# Substitutions in a nanobody against a CopG family regulator

Target, a bacterial CopG family transcriptional regulator: MATTTKRTRFSRRLPDHVTDELVNVLSESKVFGFNDLFERVFENLKVRNAVSGGEEMLRLRAYEKLQNLVTRGLVEKLGKEYKGTARVKEASSEYAAAQEEAAS

Starting nanobody, numbered sequentially along the chain: QVQLVESGGGLVQAGGTLKLSCAASGSISDFAILAWYRQAPGKQRELVASIYDDGGTNYADSVKGRFTISKDNAENTLYLRMNSLKPEDTAVYYCKAILFSSDNTKDYWGQGTQVTVSS

Structure prediction before any mutation:
């Protein structure tokens, strides 16, 4: 039986809170430098008790995920700043709905 | 596959300046993140400064305003300029490079260079 070769495709079973919060913050139709963006993501994850491994490790993962979103066309890079596209706003709405359902 | 070699460490008096270098065997423009870490005796290794491939930088609070991270893509070298050194900065300093590939992250570390700040 052929197995999937893509480890990151486990997000349905192991939620990627970092990517989800990036999408949520970037849906605000604002332009962010990475440090400001990360501070928003970090604070949101702290409120949800979703931080493990410390701030430095989370910052590295957030930067990696952000570059992934740029490659996928969900986020536009403007020099040293980043802006969510319409596609990220659609993803953010799905994220918010999933959060409401999990809370009920 | 990538080698990182630190240099520029040594003994310096408090208030002094040092400039650390980290030479890479491959192209540093391929790395998403380059960083300096340090480890003092009996302490955990801690981030000192990082520089991202978008040009952004991040510093530990304890070194802000005193240390400057920079890189030279043509020379394949990462730098840390350390001013106003304090005895608390005494540590082994390590260069780190991070490559994002496919759905993996690969970390590369140097062997370290000792910095000793005497009072």
């Amino acid at each position: 039986m052929a197995t999937t070769t893509k480890r990151t495709r486990f997000s349905r079973r192991l939620p990627d809170h970092v990517t989800d919060e990036l999408v949520n913050v970037l849906s605000e139709s604002k332009v962010f430098g990475f440090n400001d963006l990360f501070e928003r993501v970090f604070e949101n994850l702290k409120v949800r008790n979703a931080v493990s491994g410390g701030e430095e490790m989370l910052r590295l993962r957030a930067y990696e995920k952000l570059q992934n979103l740029v490659t996928r066309g969900l986020v536009e890079k403007l020099g040293k700043e980043y802006k969510g596209t319409a596609r990220v706003k659609e993803a953010s709405s799905e994220y918010a709905a999933a959060q409401e359902e999990a809370a009920s | 596959q990538v080698q990182l070699v630190e240099s520029g460490g040594g003994l310096v008096q408090a208030g002094g300046t040092l400039k650390l270098s980290c030479a890479a065997s491959g192209s540093i423009s391929d790395f998403a993140i380059l960083a300096w870490y340090r480890q003092a005796p009996g302490k955990q290794r801690e981030l000192v400064a990082s520089i991202y491939d978008d040009g952004g930088t991040n510093y530990a609070d304890s070194v802000k305003g005193r240390f400057t991270i920079s890189k030279d893509n043509a020379e394949n070298t990462l730098y840390l300029r350390m001013n106003s050194l304090k005895p608390e900065d005494t540590a082994v300093y390590y260069c780190k490079a991070i490559l994002f590939s496919s759905d993996n992250t690969k970390d590369y570390w140097g062997q370290g260079t000792q910095v000793t700040v005497s009072s």

All structures and binding changes here are computed, not measured in the lab.

## CDR2 and the target's Tyr63

How is binding affected by Asn58→Asp + Ile98→Tyr? In the starting nanobody, Asn58 (CDR2) rests against the target's Arg59, and Ile98 (CDR3) against its Leu60.

Prediction: Negatively, and no reliable pose emerges. Aspartate could suit an arginine, but tyrosine may crowd Leu60. The start remains the working design, the best so far.

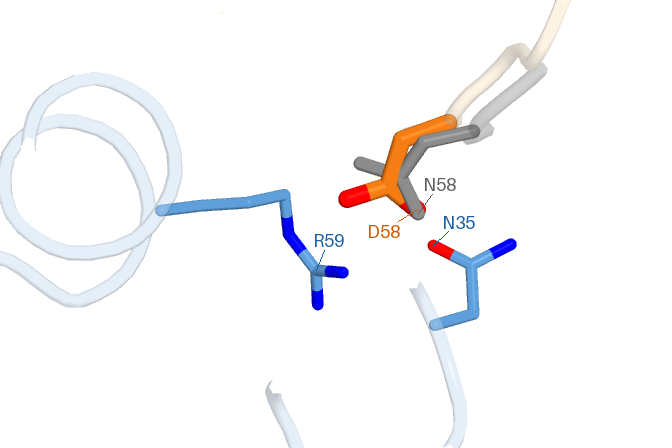
Asn58→Asp beside target Asn35 and Arg59, with the old side chain gray, the new one orange and target residues blue. Throughout, dashed lines are the polar contacts of just the one model drawn; a bond that most other predictions lack is treated as absent in the text.

How would binding shift with Tyr52→Trp + Asp53→Glu + Gly55→Lys, all in CDR2? Tyr52 lies against the target's Phe34 and Tyr63, Asp53 hydrogen-bonds to that tyrosine, and Gly55 grazes the target's Lys80.

Prediction: It would likely weaken, with placement uncertain. Three larger side chains may overfill this region, and one brings positive charge near Lys80.

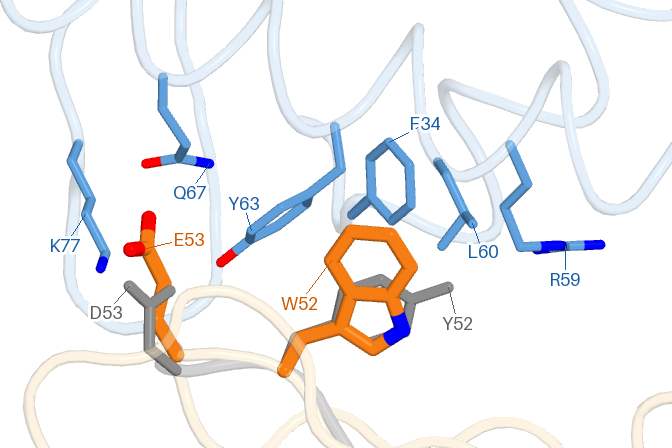
Tyr52→Trp + Asp53→Glu near target Phe34, Tyr63 and Lys77.

Can you tell how binding shifts, if at all, with Asp54→Arg + Asn104→Gly? Asp54 (CDR2) presses against the target's Tyr63, hydrogen-bonds to it through the backbone, and also bonds to its Tyr82. Asn104 (CDR3) has no lasting contact.

Prediction: It shifts downward, without a dependable pose. Arginine may be unable to reproduce aspartate's compact fit.

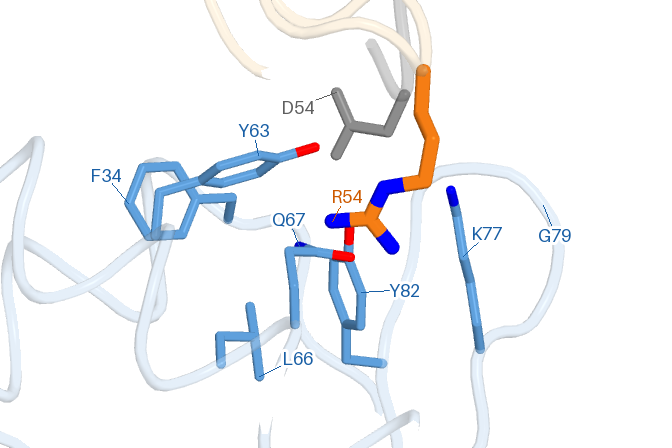
Asp54→Arg near target Tyr63, Lys77 and Tyr82.

Quick check on Asp54→Gly + Gly55→Asn + Ile98→Leu: gain, loss or wash? These positions meet the target's Tyr63 and Tyr82, Lys80, and Leu60, respectively.

Prediction: A large loss, with no clear placement. Glycine has no side chain to bond to Tyr82, though either accompanying substitution could share the blame.

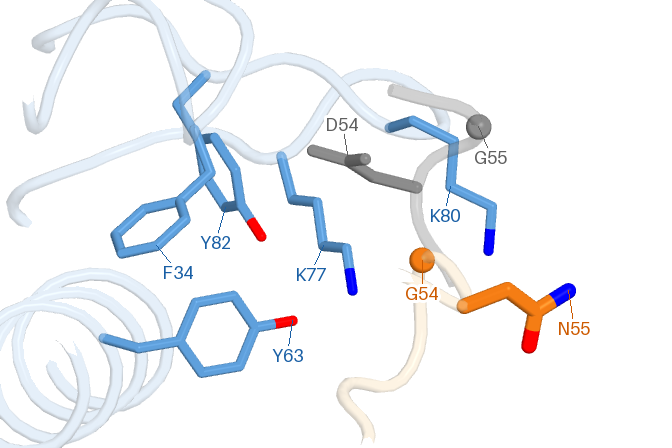
Asp54→Gly + Gly55→Asn near target Tyr63, Lys80 and Tyr82.

What does Gly55→Asp + Asn104→Pro do to binding? Gly55 only brushes the target's Lys80, and Asn104 has no regular partner.

Prediction: It weakens it, leaving the pose unresolved. Mutants with lysine, asparagine or aspartate at 55 all fall behind, so the loop may need glycine's flexibility. Proline could also distort CDR3.

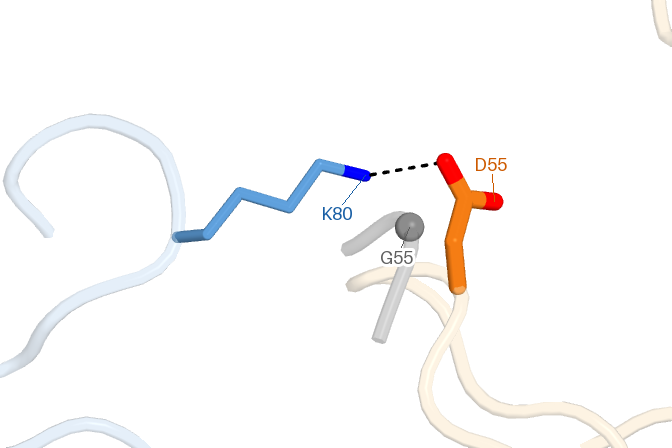
Gly55→Asp beside target Lys80.

How would binding shift with Ala32→Gly + Asp54→Glu + Thr57→Leu? Ala32 (CDR1) skims the target's Tyr63, Asp54 bonds to its Tyr63 and Tyr82, and the backbone of Thr57 (CDR2) bonds to its Asn35.

Prediction: It would likely weaken, and no trustworthy pose appears. Glutamate keeps the charge but may reach too far.

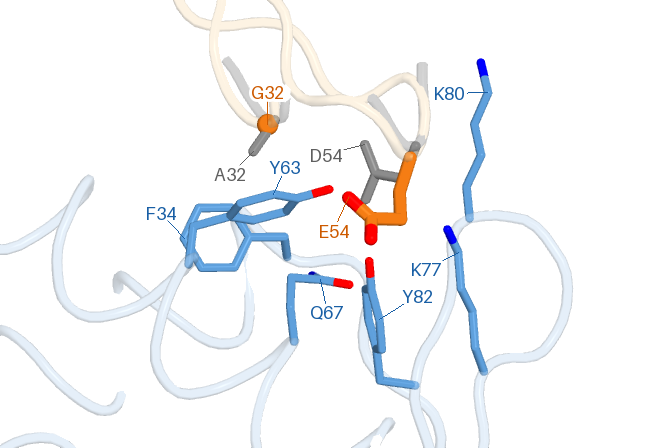
Asp54→Glu + Ala32→Gly near target Tyr63 and Tyr82.

Which way does binding move with Ile33→Pro + Asp54→Ser? Ile33 (CDR1) sits against the target's Leu60 and Tyr63, a tyrosine that Asp54 also touches.

Prediction: Downward, with placement in doubt. Proline may bend CDR1, and serine lacks aspartate's charge and reach.

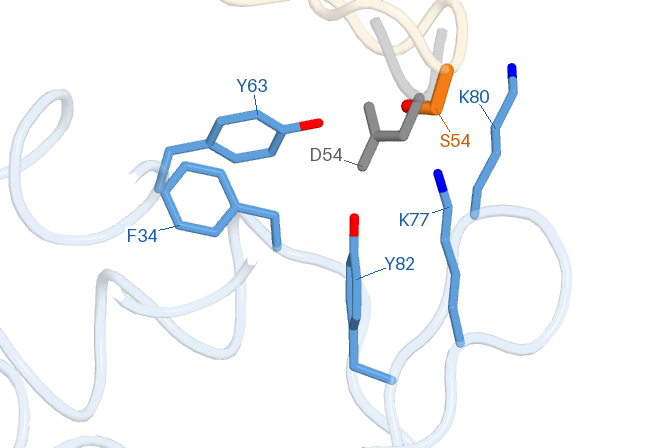
Asp54→Ser near target Phe34, Tyr63 and Tyr82.

## The loops around the target's Phe34 and Leu60

Gly56→Ser + Leu99→Arg: gain, loss or wash? Neither Gly56 (CDR2) nor Leu99 (CDR3) touches the target consistently.

Prediction: A large gain, and this becomes the working design. Ser56 lightly touches the target's Phe34 and Asn35, the binder's Tyr52 now also meets target Arg59, and Arg99 finds no stable partner. Serine may steady CDR2, but these modest contacts do not explain so large a change.

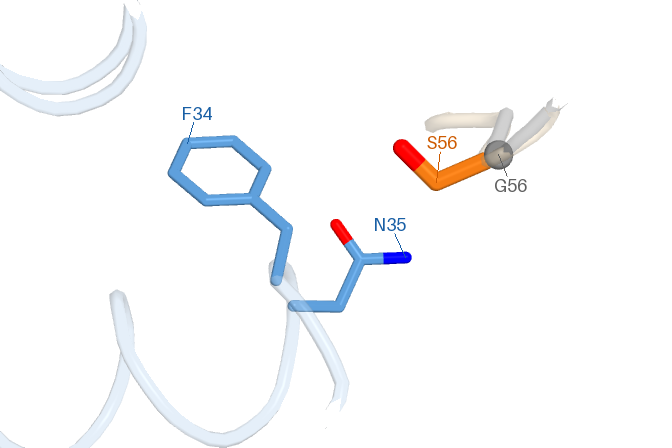
Gly56→Ser beside target Phe34 and Asn35.

How is binding affected by Tyr52→Gly + Phe100→Trp? Tyr52 contacts the target's Phe34, Arg59 and Tyr63, while Phe100 (CDR3) lies against its Tyr63 and Glu64.

Prediction: Very negatively, with no reliable pose. Glycine removes a broad packing surface, and tryptophan may be too large for phenylalanine's place.

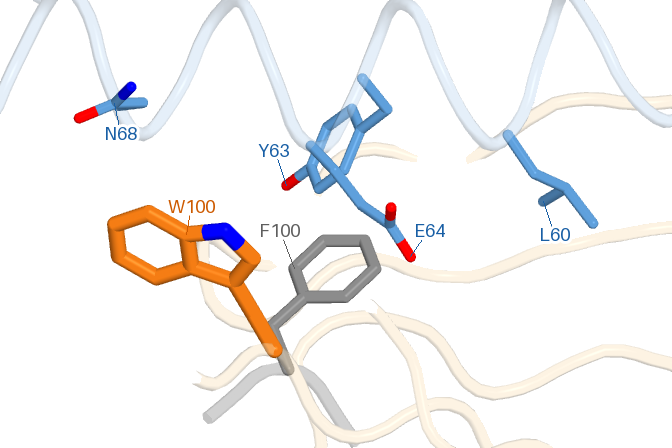
Phe100→Trp near target Leu60, Tyr63 and Glu64.

How would binding shift with Asp54→Val + Thr105→Ile? Asp54 bonds to the target's Tyr63 and Tyr82, and Thr105 (CDR3) to its Glu64.

Prediction: It would likely weaken sharply, with the pose unsettled. Neither new side chain can hydrogen-bond, which may leave polar target groups unsatisfied.

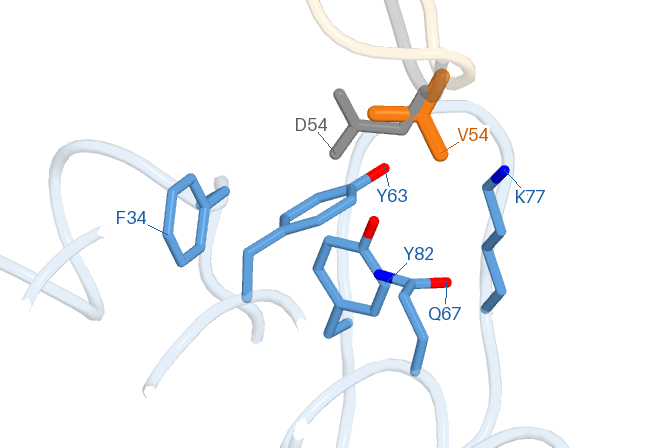
Asp54→Val near target Phe34, Tyr63 and Tyr82.

Can you tell how binding shifts with Ala32→Gly + Ile33→Val? Ala32 grazes the target's Tyr63, and Ile33 contacts both its Leu60 and Tyr63.

Prediction: It hardly shifts, so the working design stays. Gly32 still grazes Tyr63, while Val33 keeps only Leu60. The binder's Tyr52 also reaches Leu60, perhaps making up for the smaller side chain.

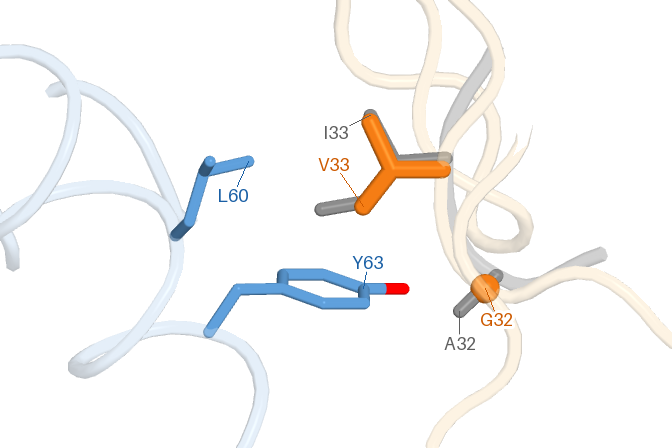
Ile33→Val + Ala32→Gly beside target Leu60 and Tyr63.

Quick check on Asp53→Phe + Lys96→Gly: gain, loss or wash? Asp53 hydrogen-bonds to the target's Tyr63, and Lys96, at the base of CDR3, has no steady partner.

Prediction: A large loss, without a credible pose. Phenylalanine cannot make aspartate's bond, and glycine may loosen the loop's base.

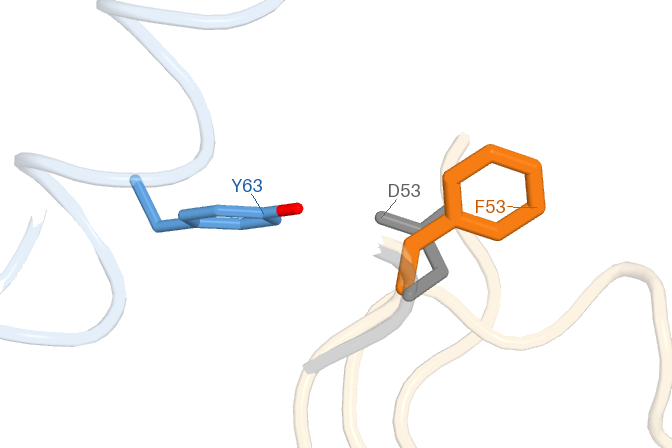
Asp53→Phe beside target Tyr63.

What does Tyr52→Glu + Asp54→Phe + Asn58→Gln do to binding? Together, these CDR2 residues touch the target's Phe34, Arg59, Tyr63 and Tyr82.

Prediction: It weakens it greatly, and placement is unclear. Exchanging a ring for an acid and an acid for a ring probably mismatches both sites.

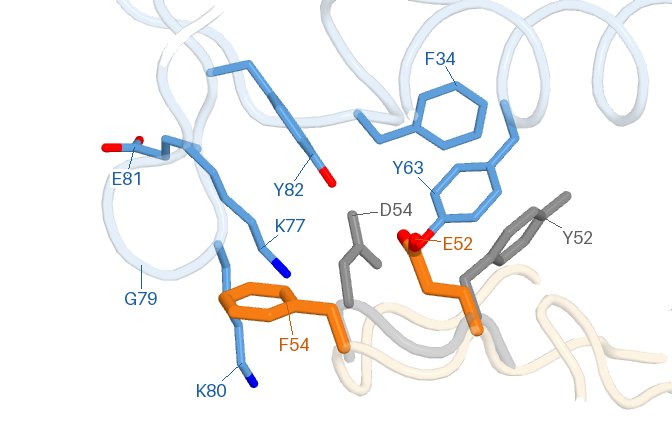
Asp54→Phe + Tyr52→Glu near target Phe34, Tyr63 and Tyr82.

How would binding shift with Ile33→Thr + Tyr52→Glu + Asp54→Glu? All three original residues lean on the target's Tyr63.

Prediction: It would probably fall steeply, with no dependable pose. Polar replacements at 33 and 52 plausibly strip away the hydrophobic cover around that ring.

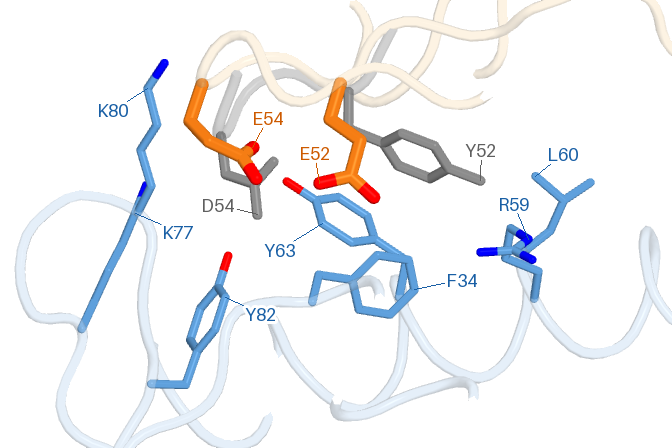
Tyr52→Glu + Asp54→Glu near target Phe34, Leu60 and Tyr63.

## CDR3 and the target's Glu64

Which way does binding move with Ser56→Arg + Lys96→Arg + Phe100→Glu? Ser56 brushes the target's Phe34 and Asn35, Lys96 has no lasting contact, and Phe100 meets its Tyr63 and Glu64.

Prediction: Far downward, with the pose undetermined. Glu100 would trade aromatic packing for a negative charge near Glu64, and Arg56 may be too bulky.

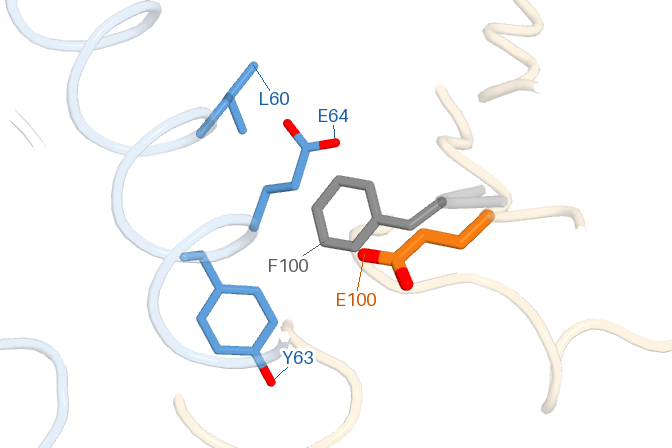
Phe100→Glu near target Leu60, Tyr63 and Glu64.

Asp54→Phe + Phe100→Arg: gain, loss or wash? Both original residues touch the target's Tyr63; Asp54 also bonds to its Tyr82, and Phe100 rests on its Glu64.

Prediction: A large loss, and the binder changes position. Phe54 lies against Phe34 and Tyr63 without aspartate's hydrogen bonds, and Arg100 finds no steady partner. Elsewhere the binder gains contacts with target Leu60, Tyr63 and Glu64, but its Tyr52 leaves Phe34, Thr57 leaves Asn35 and Asn58 leaves Arg59. The new packing apparently cannot compensate.

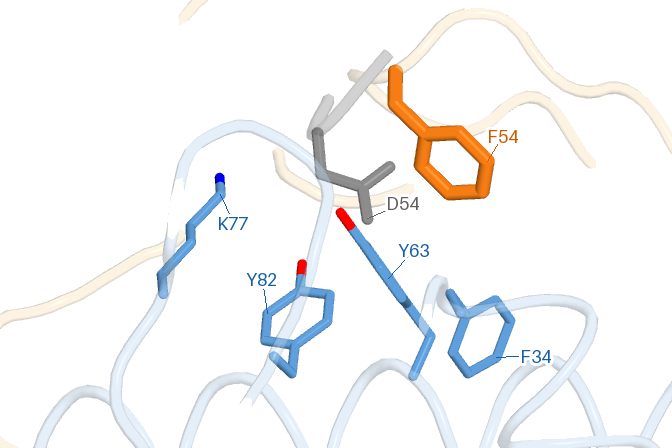
Asp54→Phe near target Phe34, Tyr63 and Tyr82.

How is binding affected by Asp54→Tyr + Thr105→Ser? Asp54 bonds to the target's Tyr63 and Tyr82, and Thr105 to its Glu64.

Prediction: Very negatively, without a convincing pose. Serine keeps a hydroxyl, so the bulky tyrosine is the likelier cause, though this is untested alone.

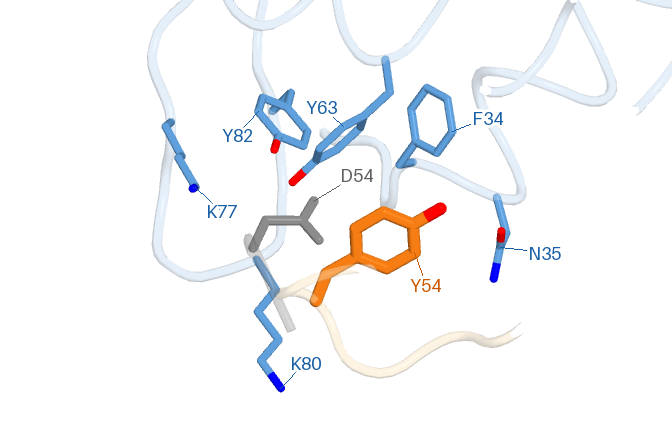
Asp54→Tyr near target Phe34, Tyr63 and Tyr82.

How would binding shift with Ile33→Val + Thr105→Gln + Lys106→Phe? Ile33 contacts the target's Leu60 and Tyr63, Thr105 bonds to its Glu64, and Lys106 (CDR3) has no regular partner.

Prediction: It would probably strengthen, making this the working design. The pose moves: Val33 keeps Leu60, Gln105 grazes it, and Phe106 has no stable contact. The binder's Tyr52 gains Leu60 while its Phe100 leaves Tyr63. Valine changed little earlier alongside Gly32, hinting that the CDR3 pair matters, but the contacts offer no clear reason.

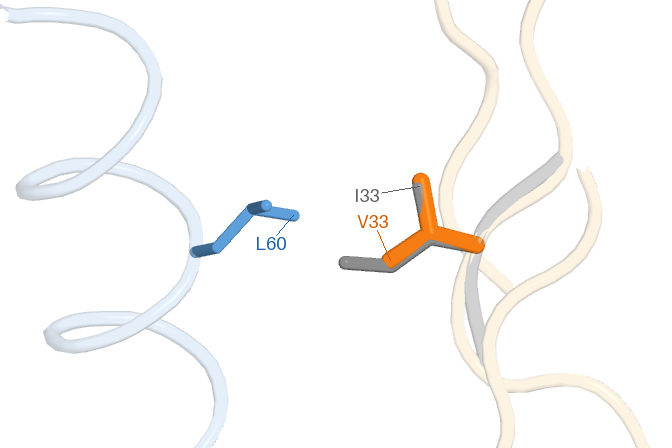
Ile33→Val beside target Leu60.

Can you tell how binding shifts with Ala32→Gly + Asn58→Ala + Asp103→Leu? Ala32 skims the target's Tyr63, Asn58 rests on its Arg59, and Asp103 (CDR3) has no consistent contact.

Prediction: It shifts upward, and all three are kept. Leu103 settles against the target's Phe10, Ala58 meets its Glu56, and Gly32 still skims Tyr63. The binder's Val33 regains Tyr63, framework Leu47 reaches target Met57, and Tyr52 bonds to Leu60's backbone. Framework Tyr37 loses its bond to Glu56, and Asp54 leaves Tyr63. Leucine against a phenyl ring is a plausible source of the gain, though no mutant isolates it.

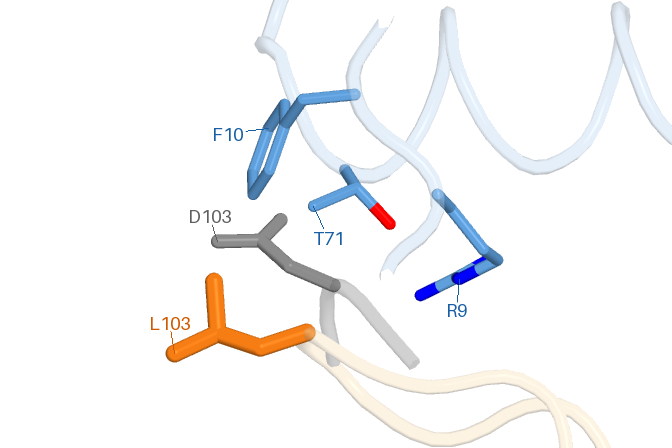
Asp103→Leu near target Arg9, Phe10 and Thr71.

## The whole interface

The best design overall has a confidently modelled interface and is predicted to bind far better than the start. It carries Ala32→Gly + Ile33→Val + Gly56→Ser + Asn58→Ala + Leu99→Arg + Asp103→Leu + Thr105→Gln + Lys106→Phe.

Final sequence: QVQLVESGGGLVQAGGTLKLSCAASGSISDFGVLAWYRQAPGKQRELVASIYDDGSTAYADSVKGRFTISKDNAENTLYLRMNSLKPEDTAVYYCKAIRFSSLNQFDYWGQGTQVTVSS

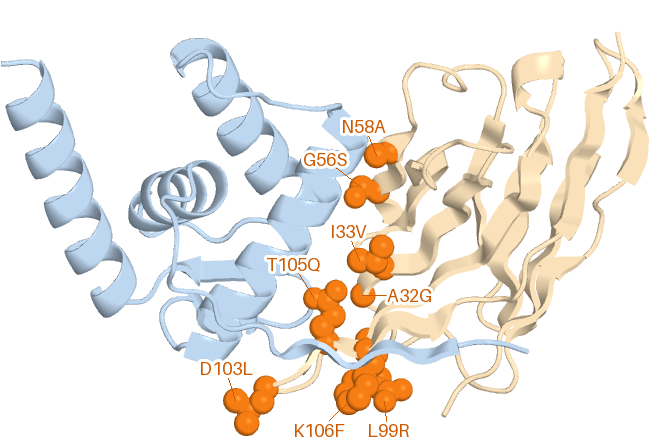
The final complex, with the target pale blue, the binder pale orange and side chains that differ from the start as orange spheres.

On the target's helical face, the predictions favor aromatic and hydrophobic cover for Phe34, Leu60 and Tyr63. Binder Tyr52 spans all three, helped by valine or isoleucine at 33 and by Leu47, while Phe100 reaches Tyr63, Glu64 and Gln67 in the final model. Short polar side chains suit CDR2: Asp53 bonds to target Tyr63 and forms a salt bridge with Lys77, and Asp54 and Ser56 meet target Asn35. A small Ala58 fits against target Glu56, and Gln105 hydrogen-bonds to Glu64.

The final model also engages the target's N-terminal strand. Binder Gln105, Asp107 and Trp109 pair backbone to backbone with target Arg7, Thr5 and Thr3. The acidic Asp107 forms a salt bridge with Arg7, and the hydrophobic Leu103 covers Phe10.

The predictions argue against replacing binder Tyr52, Asp53, Asp54, Gly55 or Phe100, especially by swapping rings and charges, and against proline at 33 or 104. Every such mutant falls behind, although each carries other substitutions, so the individual causes remain inferences.